A proline sits in the middle of a glycine-rich loop on the putative damage-inducible protein DinB from Rhodobacterales, offering a rigid, nonpolar ring among residues with little side chain to grip. That loop and the neighbouring helices form the site for a 69-residue minibinder.

Target: MITGAYAREMARYSRWENSQLKGFLKALPDEELTRNQGAFFGSIMGTANHLLWGDWIWISRFDKGPGPGGGIPESVSICAGLSDWLSLRDTIDDRITRWSETLGDDELTGPFSWYSAAKEEEVTKPYAQCIIHMFNHQTHHRGQLHQMLTEAGSDAPVSDLVFLPEDF

Starting binder: MKEVKEFLKKRLEAFKEEVDPDSNAYKKIEEFLEFLDRGDNYSDADFLLDMFKFYFKHNLSDEDFEKVV

Co-folded model of the target and the binder:
Amino acid sequence: MITGAYAREMARYSRWENSQLKGFLKALPDEELTRNQGAFFGSIMGTANHLLWGDWIWISRFDKGPGPGGGIPESVSICAGLSDWLSLRDTIDDRITRWSETLGDDELTGPFSWYSAAKEEEVTKPYAQCIIHMFNHQTHHRGQLHQMLTEAGSDAPVSDLVFLPEDF
Amino acid sequence: MKEVKEFLKKRLEAFKEEVDPDSNAYKKIEEFLEFLDRGDNYSDADFLLDMFKFYFKHNLSDEDFEKVV
Repeated sequence: MITGAYAREMARYSRWENSQLKGFLKALPDEELTRNQGAFFGSIMGTANHLLWGDWIWISRFDKGPGPGGGIPESVSICAGLSDWLSLRDTIDDRITRWSETLGDDELTGPFSWYSAAKEEEVTKPYAQCIIHMFNHQTHHRGQLHQMLTEAGSDAPVSDLVFLPEDF
Repeated sequence: MKEVKEFLKKRLEAFKEEVDPDSNAYKKIEEFLEFLDRGDNYSDADFLLDMFKFYFKHNLSDEDFEKVV
């Protein structure tokens, strides 16, 4: 279904998108970041927090490392402000990159299991599907952020993957 | 880097002795200790310190977090 090279390319794309997003978020006043725009997660900051939380919980499953302490309701406030969000975003991006560099094609044809707190049981799915889901989840919420940035009068990240710089 | 791992291990082992073995705090400390013991790509001291801070910030009460950090 996918290869390790796919995961490495998507990790590069994720870093590129997040780098652009950081720039636009830093350019907005805190009032705009926290204003409820009526989005599913309310504000730009809430949506950015949820995006980050999703990456953190999935990478914690994949690399079997430290994960967040809460679920979806807590995701919108995982960082109290932009400064912590910028730091944690960098740390999680680095973690996703390191994980992607260790993936072999052999393991991508097999199952993946994790304990789902929401279901209170172990869940098993194809590993490739779980990986695709993490990156698809990112794209979904970056689409929301693109619209929210535009509504706030800002520019938004270039999303066309084919323009990903070679050195990113 | 090995020094940062040993420092964090010693701090967590000491705090673990002060908490109820059945508590959430004890469980979260053990999970991070297992992470530190793996021979993985976590060689960067700044990465380990950041992950330590963010993990315990979001997994412990504010009171317990202040004791660990």

Every structure and binding effect here is a computational prediction, not a measurement. Each candidate is compared with the baseline, the best design so far.

## Candidate 1: D44V/Y55W

The binder's loop residue Asp44 grazes target Arg98, while Tyr55, in its third helix, rests on that proline, Pro66. The D44V/Y55W variant is predicted to bind far less avidly than the baseline. No reliable pose emerges. Tryptophan may be too bulky here, though the lost aspartate could also matter.

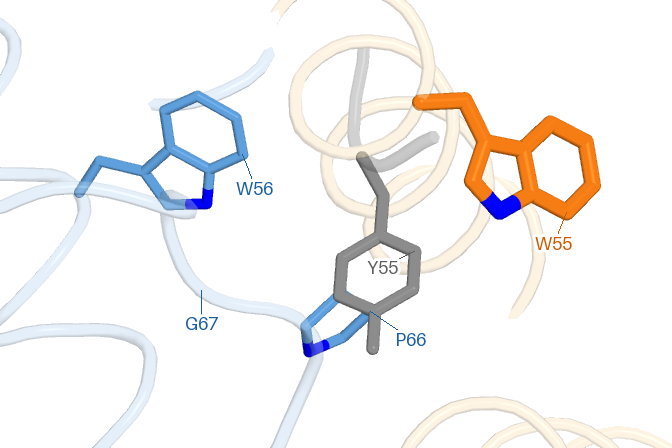
Y55W overlaid on the baseline pose near target Trp56, Pro66 and Gly67, with the old side chain gray, the new one orange and target residues blue. These views use one predicted model apiece and draw its polar contacts as dashes; a bond that most other predictions lack is treated as absent in the text.

## Candidate 2: Y55H/N59W

Tyr55 covers target Pro66, and nearby binder Asn59 hydrogen-bonds to the target's Gly67 backbone. With Y55H/N59W present, the binder's hold is expected to loosen sharply. The complex cannot be modelled with confidence. Histidine offers less nonpolar surface, and tryptophan may crowd a spot suited to a small hydrogen-bond donor.

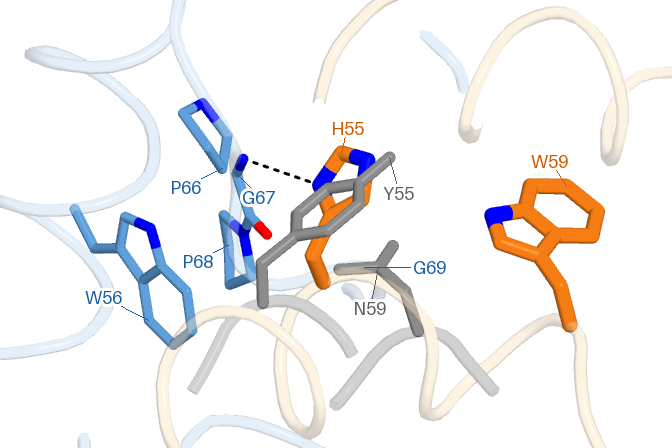
Y55H/N59W beside target Trp56 and the Pro66 to Gly69 stretch.

## Candidate 3: R38K/Y42L

In a binder loop, Arg38 hydrogen-bonds to the backbone of target Asp63 and Lys64, and Tyr42 to Asp63. Introducing R38K/Y42L lowers predicted binding. Lys38 keeps only the Lys64 bond, Leu42 makes no lasting contact, and backbone bonds to target Arg98 and Gly69 disappear. Charge alone apparently cannot replace the reach of arginine's branched tip and tyrosine's hydroxyl.

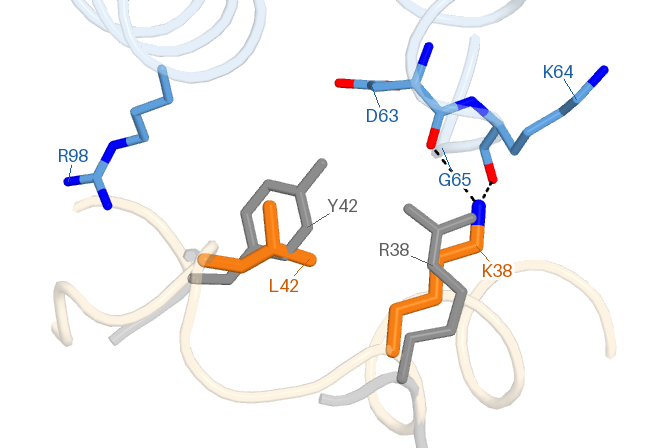
R38K/Y42L near target Asp63, Lys64 and Arg98.

## Candidate 4: F32Y/Y55L

Phe32, in the binder's second helix, joins Tyr55 against target Pro66. The F32Y/Y55L variant is computed to bind much less avidly, and its placement is uncertain. Proline stacks well on aromatic faces, so losing one ring may be costly, as may adding a hydroxyl to the other.

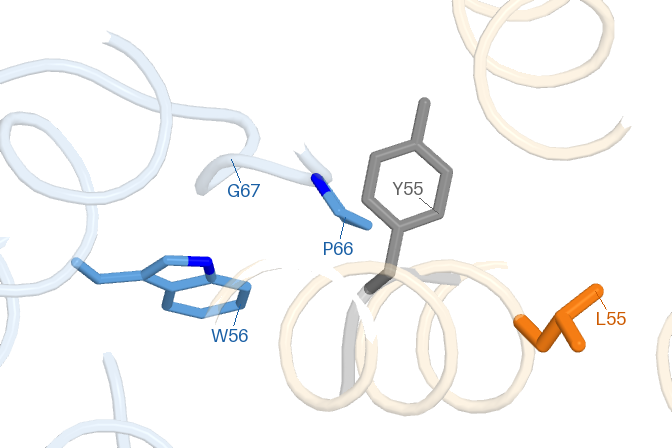
Y55L overlaid on the baseline pose near target Trp56, Pro66 and Gly67.

## Candidate 5: F35W/H58G

Binder Phe35 lies on target Gly65 and Pro66. His58, in the third helix, packs against target Trp56 and Ile78 and bonds to the backbone at Gly69 and Ile78. With F35W/H58G present, the predicted hold tightens.

Trp35 keeps the same partners, while Gly58 merely brushes Gly69 and Gly70. Binder Phe47 now reaches target Asp94, and binder Asp50 bonds to Thr91. The broader ring, or room freed by glycine, may let the helices settle better. This becomes the baseline.

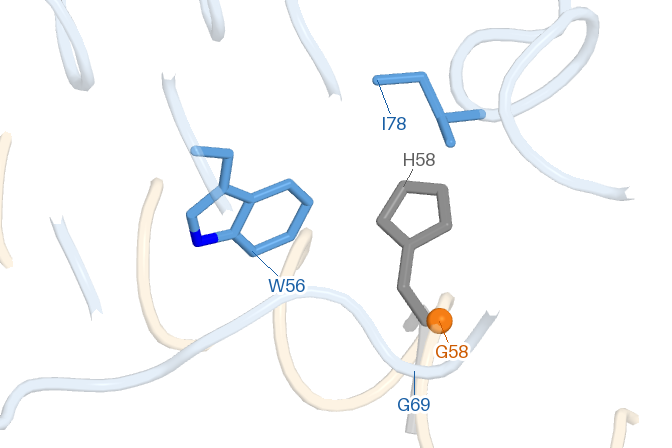
H58G beside target Trp56, Gly69 and Ile78.

## Candidate 6: F15V/N41K/F47E

Binder Phe15 has no regular target partner, Asn41 bonds through its backbone to target Arg98, and third-helix Phe47 lies across target Thr91, Asp94 and Arg95. Introducing F15V/N41K/F47E leaves predicted binding about level.

Val15 stays clear and Lys41 keeps the backbone bond. Glu47 retains Thr91 and forms a salt bridge with Arg98, but sits near the like-charged Asp94. Attraction and repulsion may cancel, and the baseline stands.

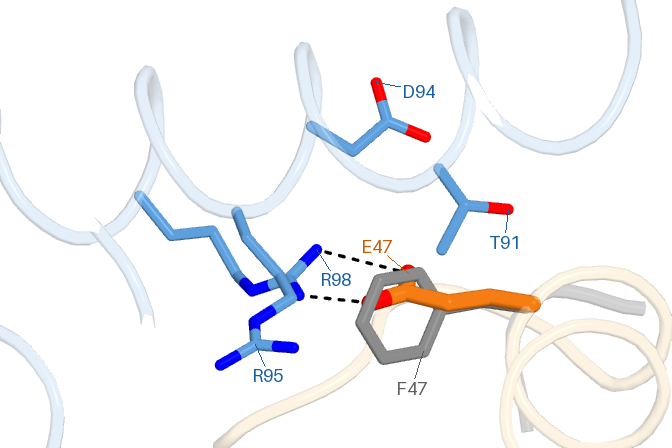
F47E among target Thr91, Asp94, Arg95 and Arg98.

## Candidate 7: F47Y/F54L

Phe47 and Phe54 line the binder's third helix, the latter against target Asp84, Ser87 and Leu88. The F47Y/F54L variant is expected to bind far less avidly, with no dependable pose. Leucine may underfill its patch, or tyrosine's extra length may not fit.

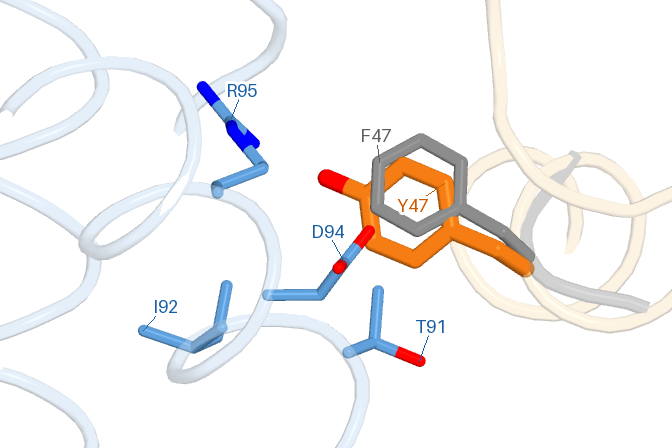
F47Y overlaid on the baseline pose near target Thr91, Asp94 and Arg95.

## Candidate 8: F32Q/D50A

Binder Phe32 touches target Pro66, and Asp50, in the third helix, hydrogen-bonds to target Thr91. With F32Q/D50A present, the modelled hold loosens greatly and no convincing complex forms. Glutamine removes an aromatic face from the proline, and alanine may be too short to engage the target helix.

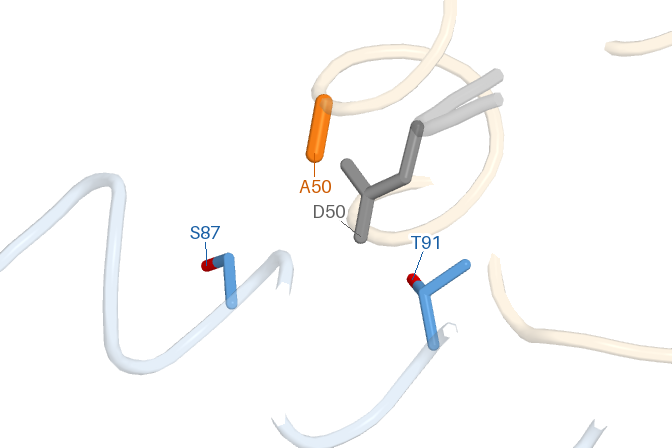
D50A opposite target Ser87 and Thr91.

## Candidate 9: F47A/Y55L

Binder Phe47 covers target Thr91, Asp94 and Arg95, while Tyr55 covers Pro66. Introducing F47A/Y55L lowers predicted binding steeply, leaving the pose unresolved. Both patches lose a ring. Every replacement of Tyr55 has fared badly, suggesting a specific fit, although none is tested alone.

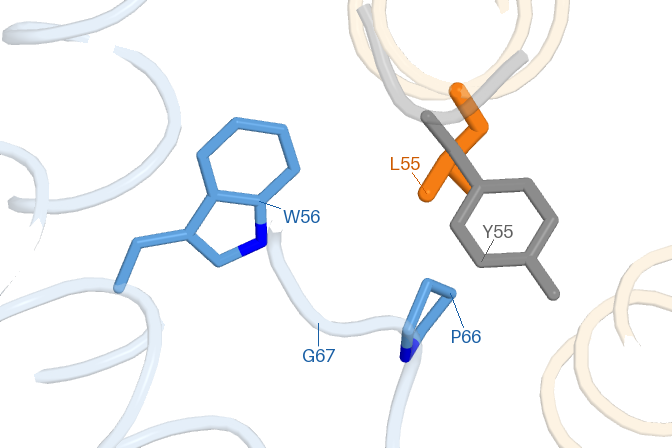
Y55L near target Trp56, Pro66 and Gly67.

## Candidate 10: W35F/N41I/G58H

Binder Trp35 rests on target Gly65 and Pro66, Asn41 bonds to Arg98, and Gly58 skims Gly69 and Gly70. The W35F/N41I/G58H variant is predicted to bind less avidly.

Phe35 keeps its partners and His58 regains Trp56 and Ile78, but Ile41 only grazes Arg98, and binder Met51 leaves target Arg95. The result supports the Trp35/Gly58 pairing, though Ile41 may share the blame.

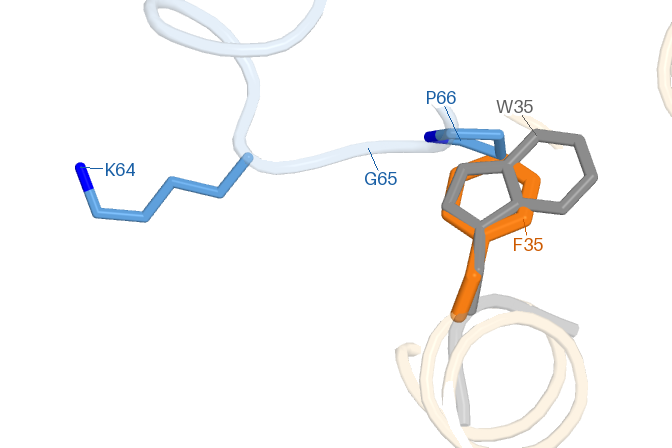
W35F beside target Lys64, Gly65 and Pro66.

## Candidate 11: S43A/D50T

The binder's loop residue Ser43 brushes target Arg98, and Asp50 bonds to target Thr91. With S43A/D50T present, the hold is predicted to tighten.

Ala43 lightly touches Asp94 and Arg98. Thr50 packs against Ser87, Leu88 and Thr91, while binder Phe54 trades target Ser87 for Trp56. A neutral, branched side chain plausibly suits this uncharged patch better than aspartate. Both substitutions are carried forward.

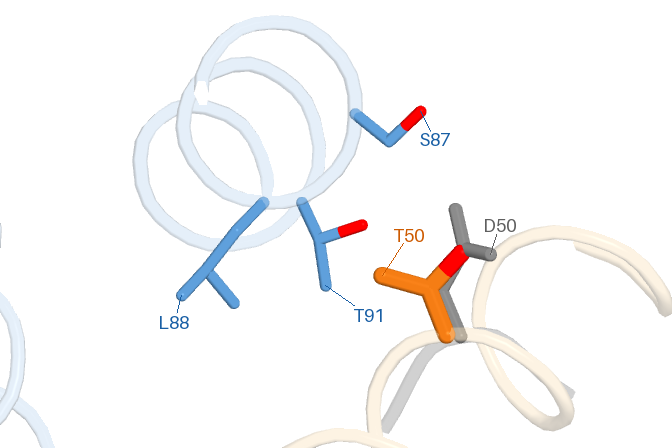
D50T opposite target Ser87, Leu88 and Thr91.

## Candidate 12: L8F/F47E

Leu8, in the binder's first helix, makes no steady target contact, while Phe47 spans target Thr91, Asp94 and Arg95. Introducing L8F/F47E lowers computed binding.

Glu47 packs on Thr91 and Arg95 and pairs with Arg98, but binder Asn59 loses its bond to target Gly67. Phe8 remains off the interface, where its bulk might disturb the binder's fold.

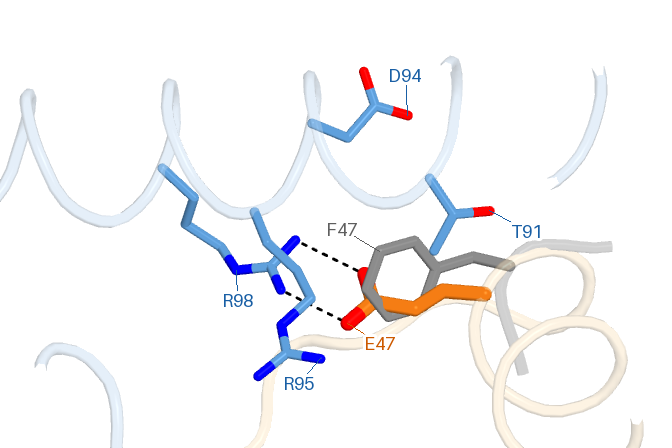
F47E beside target Thr91, Asp94, Arg95 and Arg98.

## Candidate 13: E31T/L49R

Neither Glu31, in the binder's second helix, nor Leu49, in its third, regularly meets the target. The E31T/L49R variant is expected to bind less avidly.

Thr31 reaches target Gly65 and Arg49 finds no partner. Packing grows elsewhere, but binder Thr50 loses target Leu88 and Asn59 loses its Gly67 bond. Those losses may outweigh the gains.

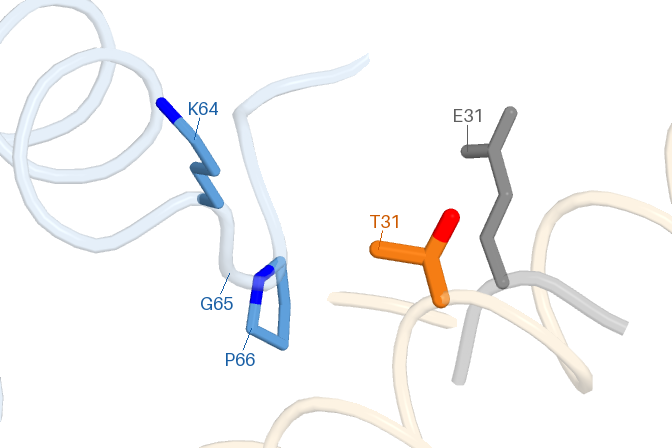
E31T near target Lys64, Gly65 and Pro66.

## Candidate 14: F7Q/F47E/K53Y

Binder Phe7 lies off the interface, Phe47 covers target Thr91, Asp94 and Arg95, and third-helix Lys53 forms a salt bridge with target Asp84. With F7Q/F47E/K53Y present, the predicted hold tightens.

Gln7 and Tyr53 make no lasting target contact. Glu47 lies along Thr91 and Arg95 and pairs with Arg98, while binder Met51 gains target Pro66. Glutamate plausibly suits the two arginines, but its mixed results mean the accompanying substitutions may matter as much. All three enter the baseline.

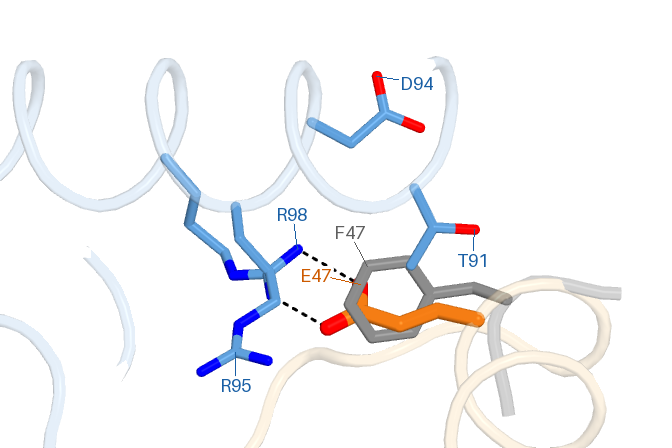
F47E near target Thr91, Asp94, Arg95 and Arg98.

## Candidate 15: F32L/R38H

Binder Phe32 meets target Pro66, and Arg38 bonds to the backbone of target Asp63 and Lys64. Introducing F32L/R38H lowers predicted binding markedly.

Leu32 still touches Pro66, but His38 loses both bonds, probably for lack of reach. Binder Thr50 leaves target Leu88 and Thr91, and Glu47 approaches the negative Asp94, suggesting that the whole interface shifts.

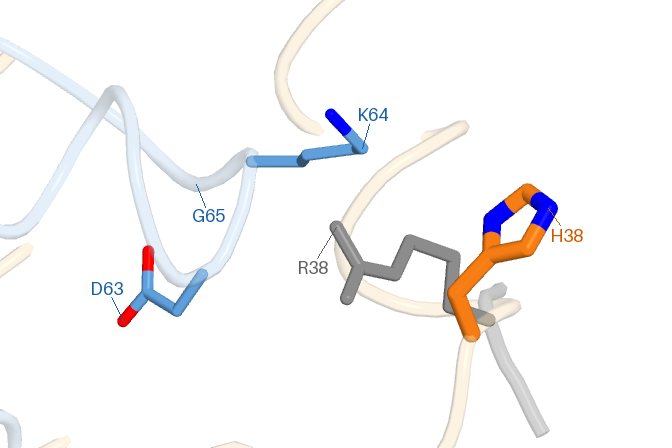
R38H near target Asp63, Lys64 and Gly65.

## Candidate 16: G39A/N41K

The binder's loop residues Gly39 and Asn41 have no steady partners in this baseline. The G39A/N41K variant is predicted to bind about equally well.

Neither new residue engages the target. Binder Tyr42 gains packing on target Arg98 while Arg38 loses its Asp63 bond, apparently an even trade. The baseline is kept.

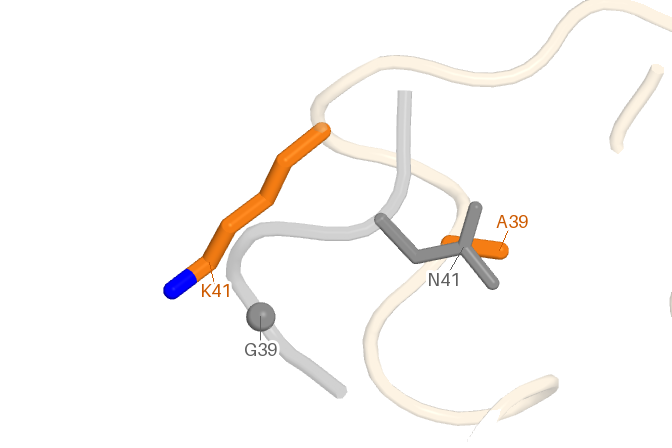
G39A/N41K, with the old binder overlaid on the new pose and no target residue close enough to draw.

## Candidate 17: L8F/E13K/D22N

Leu8 and Glu13, in the binder's first helix, and Asp22, in a loop, all lack regular target contacts. With L8F/E13K/D22N present, the hold is expected to loosen greatly.

The replacements also stay clear, but binder Glu47 nears target Asp94 and Asn59 loses its Gly67 bond. These changes hardly explain so large a drop. Phe8, shared with candidate 12, may strain the fold.

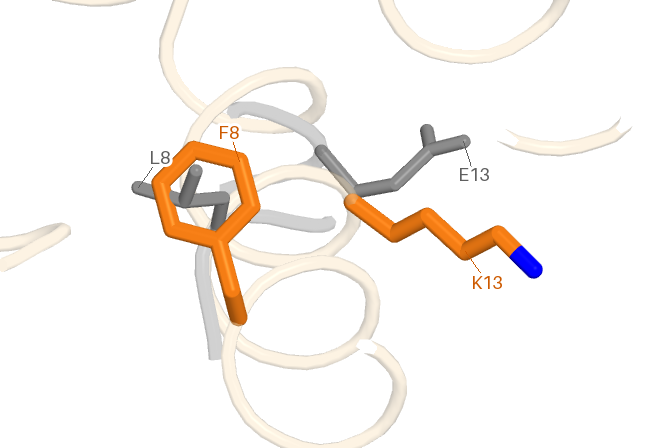
L8F and E13K, with no target residue close enough to draw.

## What the site favors

The best design is candidate 14, which carries F7Q/F35W/S43A/F47E/D50T/K53Y/H58G. It has a confidently modelled interface and is predicted to bind far better than the start.

Final binder: MKEVKEQLKKRLEAFKEEVDPDSNAYKKIEEFLEWLDRGDNYADADELLTMFYFYFKGNLSDEDFEKVV

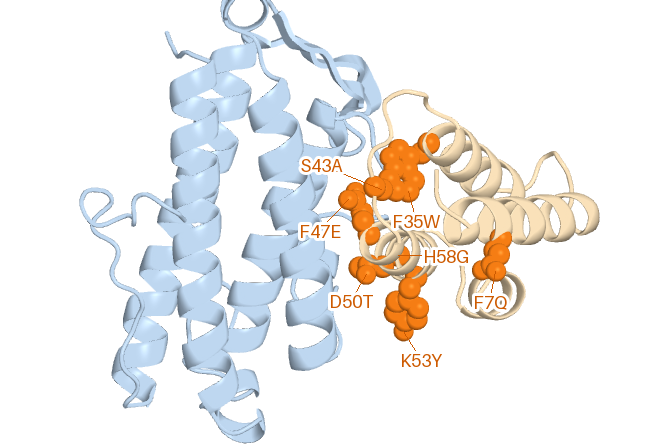
The whole final complex, with the target pale blue, the binder pale orange and side chains that differ from the start as orange spheres.

The predictions favor an aromatic cradle for target Pro66, built from binder Phe32, Trp35 and Tyr55 and supported by Met51. On either side, the target's backbone calls for hydrogen-bond donors: a long Arg38 for Asp63 and Lys64, and a compact Asn59 for Gly67. Glycine serves at binder position 58, at least alongside Trp35.

Against the target's helices, the favored arrangement sets Phe54 on Trp56, Asp84 and Leu88, and a neutral Thr50 on Leu88 and Thr91. Position 47 accepts phenylalanine or a glutamate that reaches Arg98 while avoiding Asp94.

With the caveat that no substitution is tested alone, the predictions argue against replacing Phe32 or Tyr55, shortening Arg38, shrinking Phe54 or enlarging Leu8.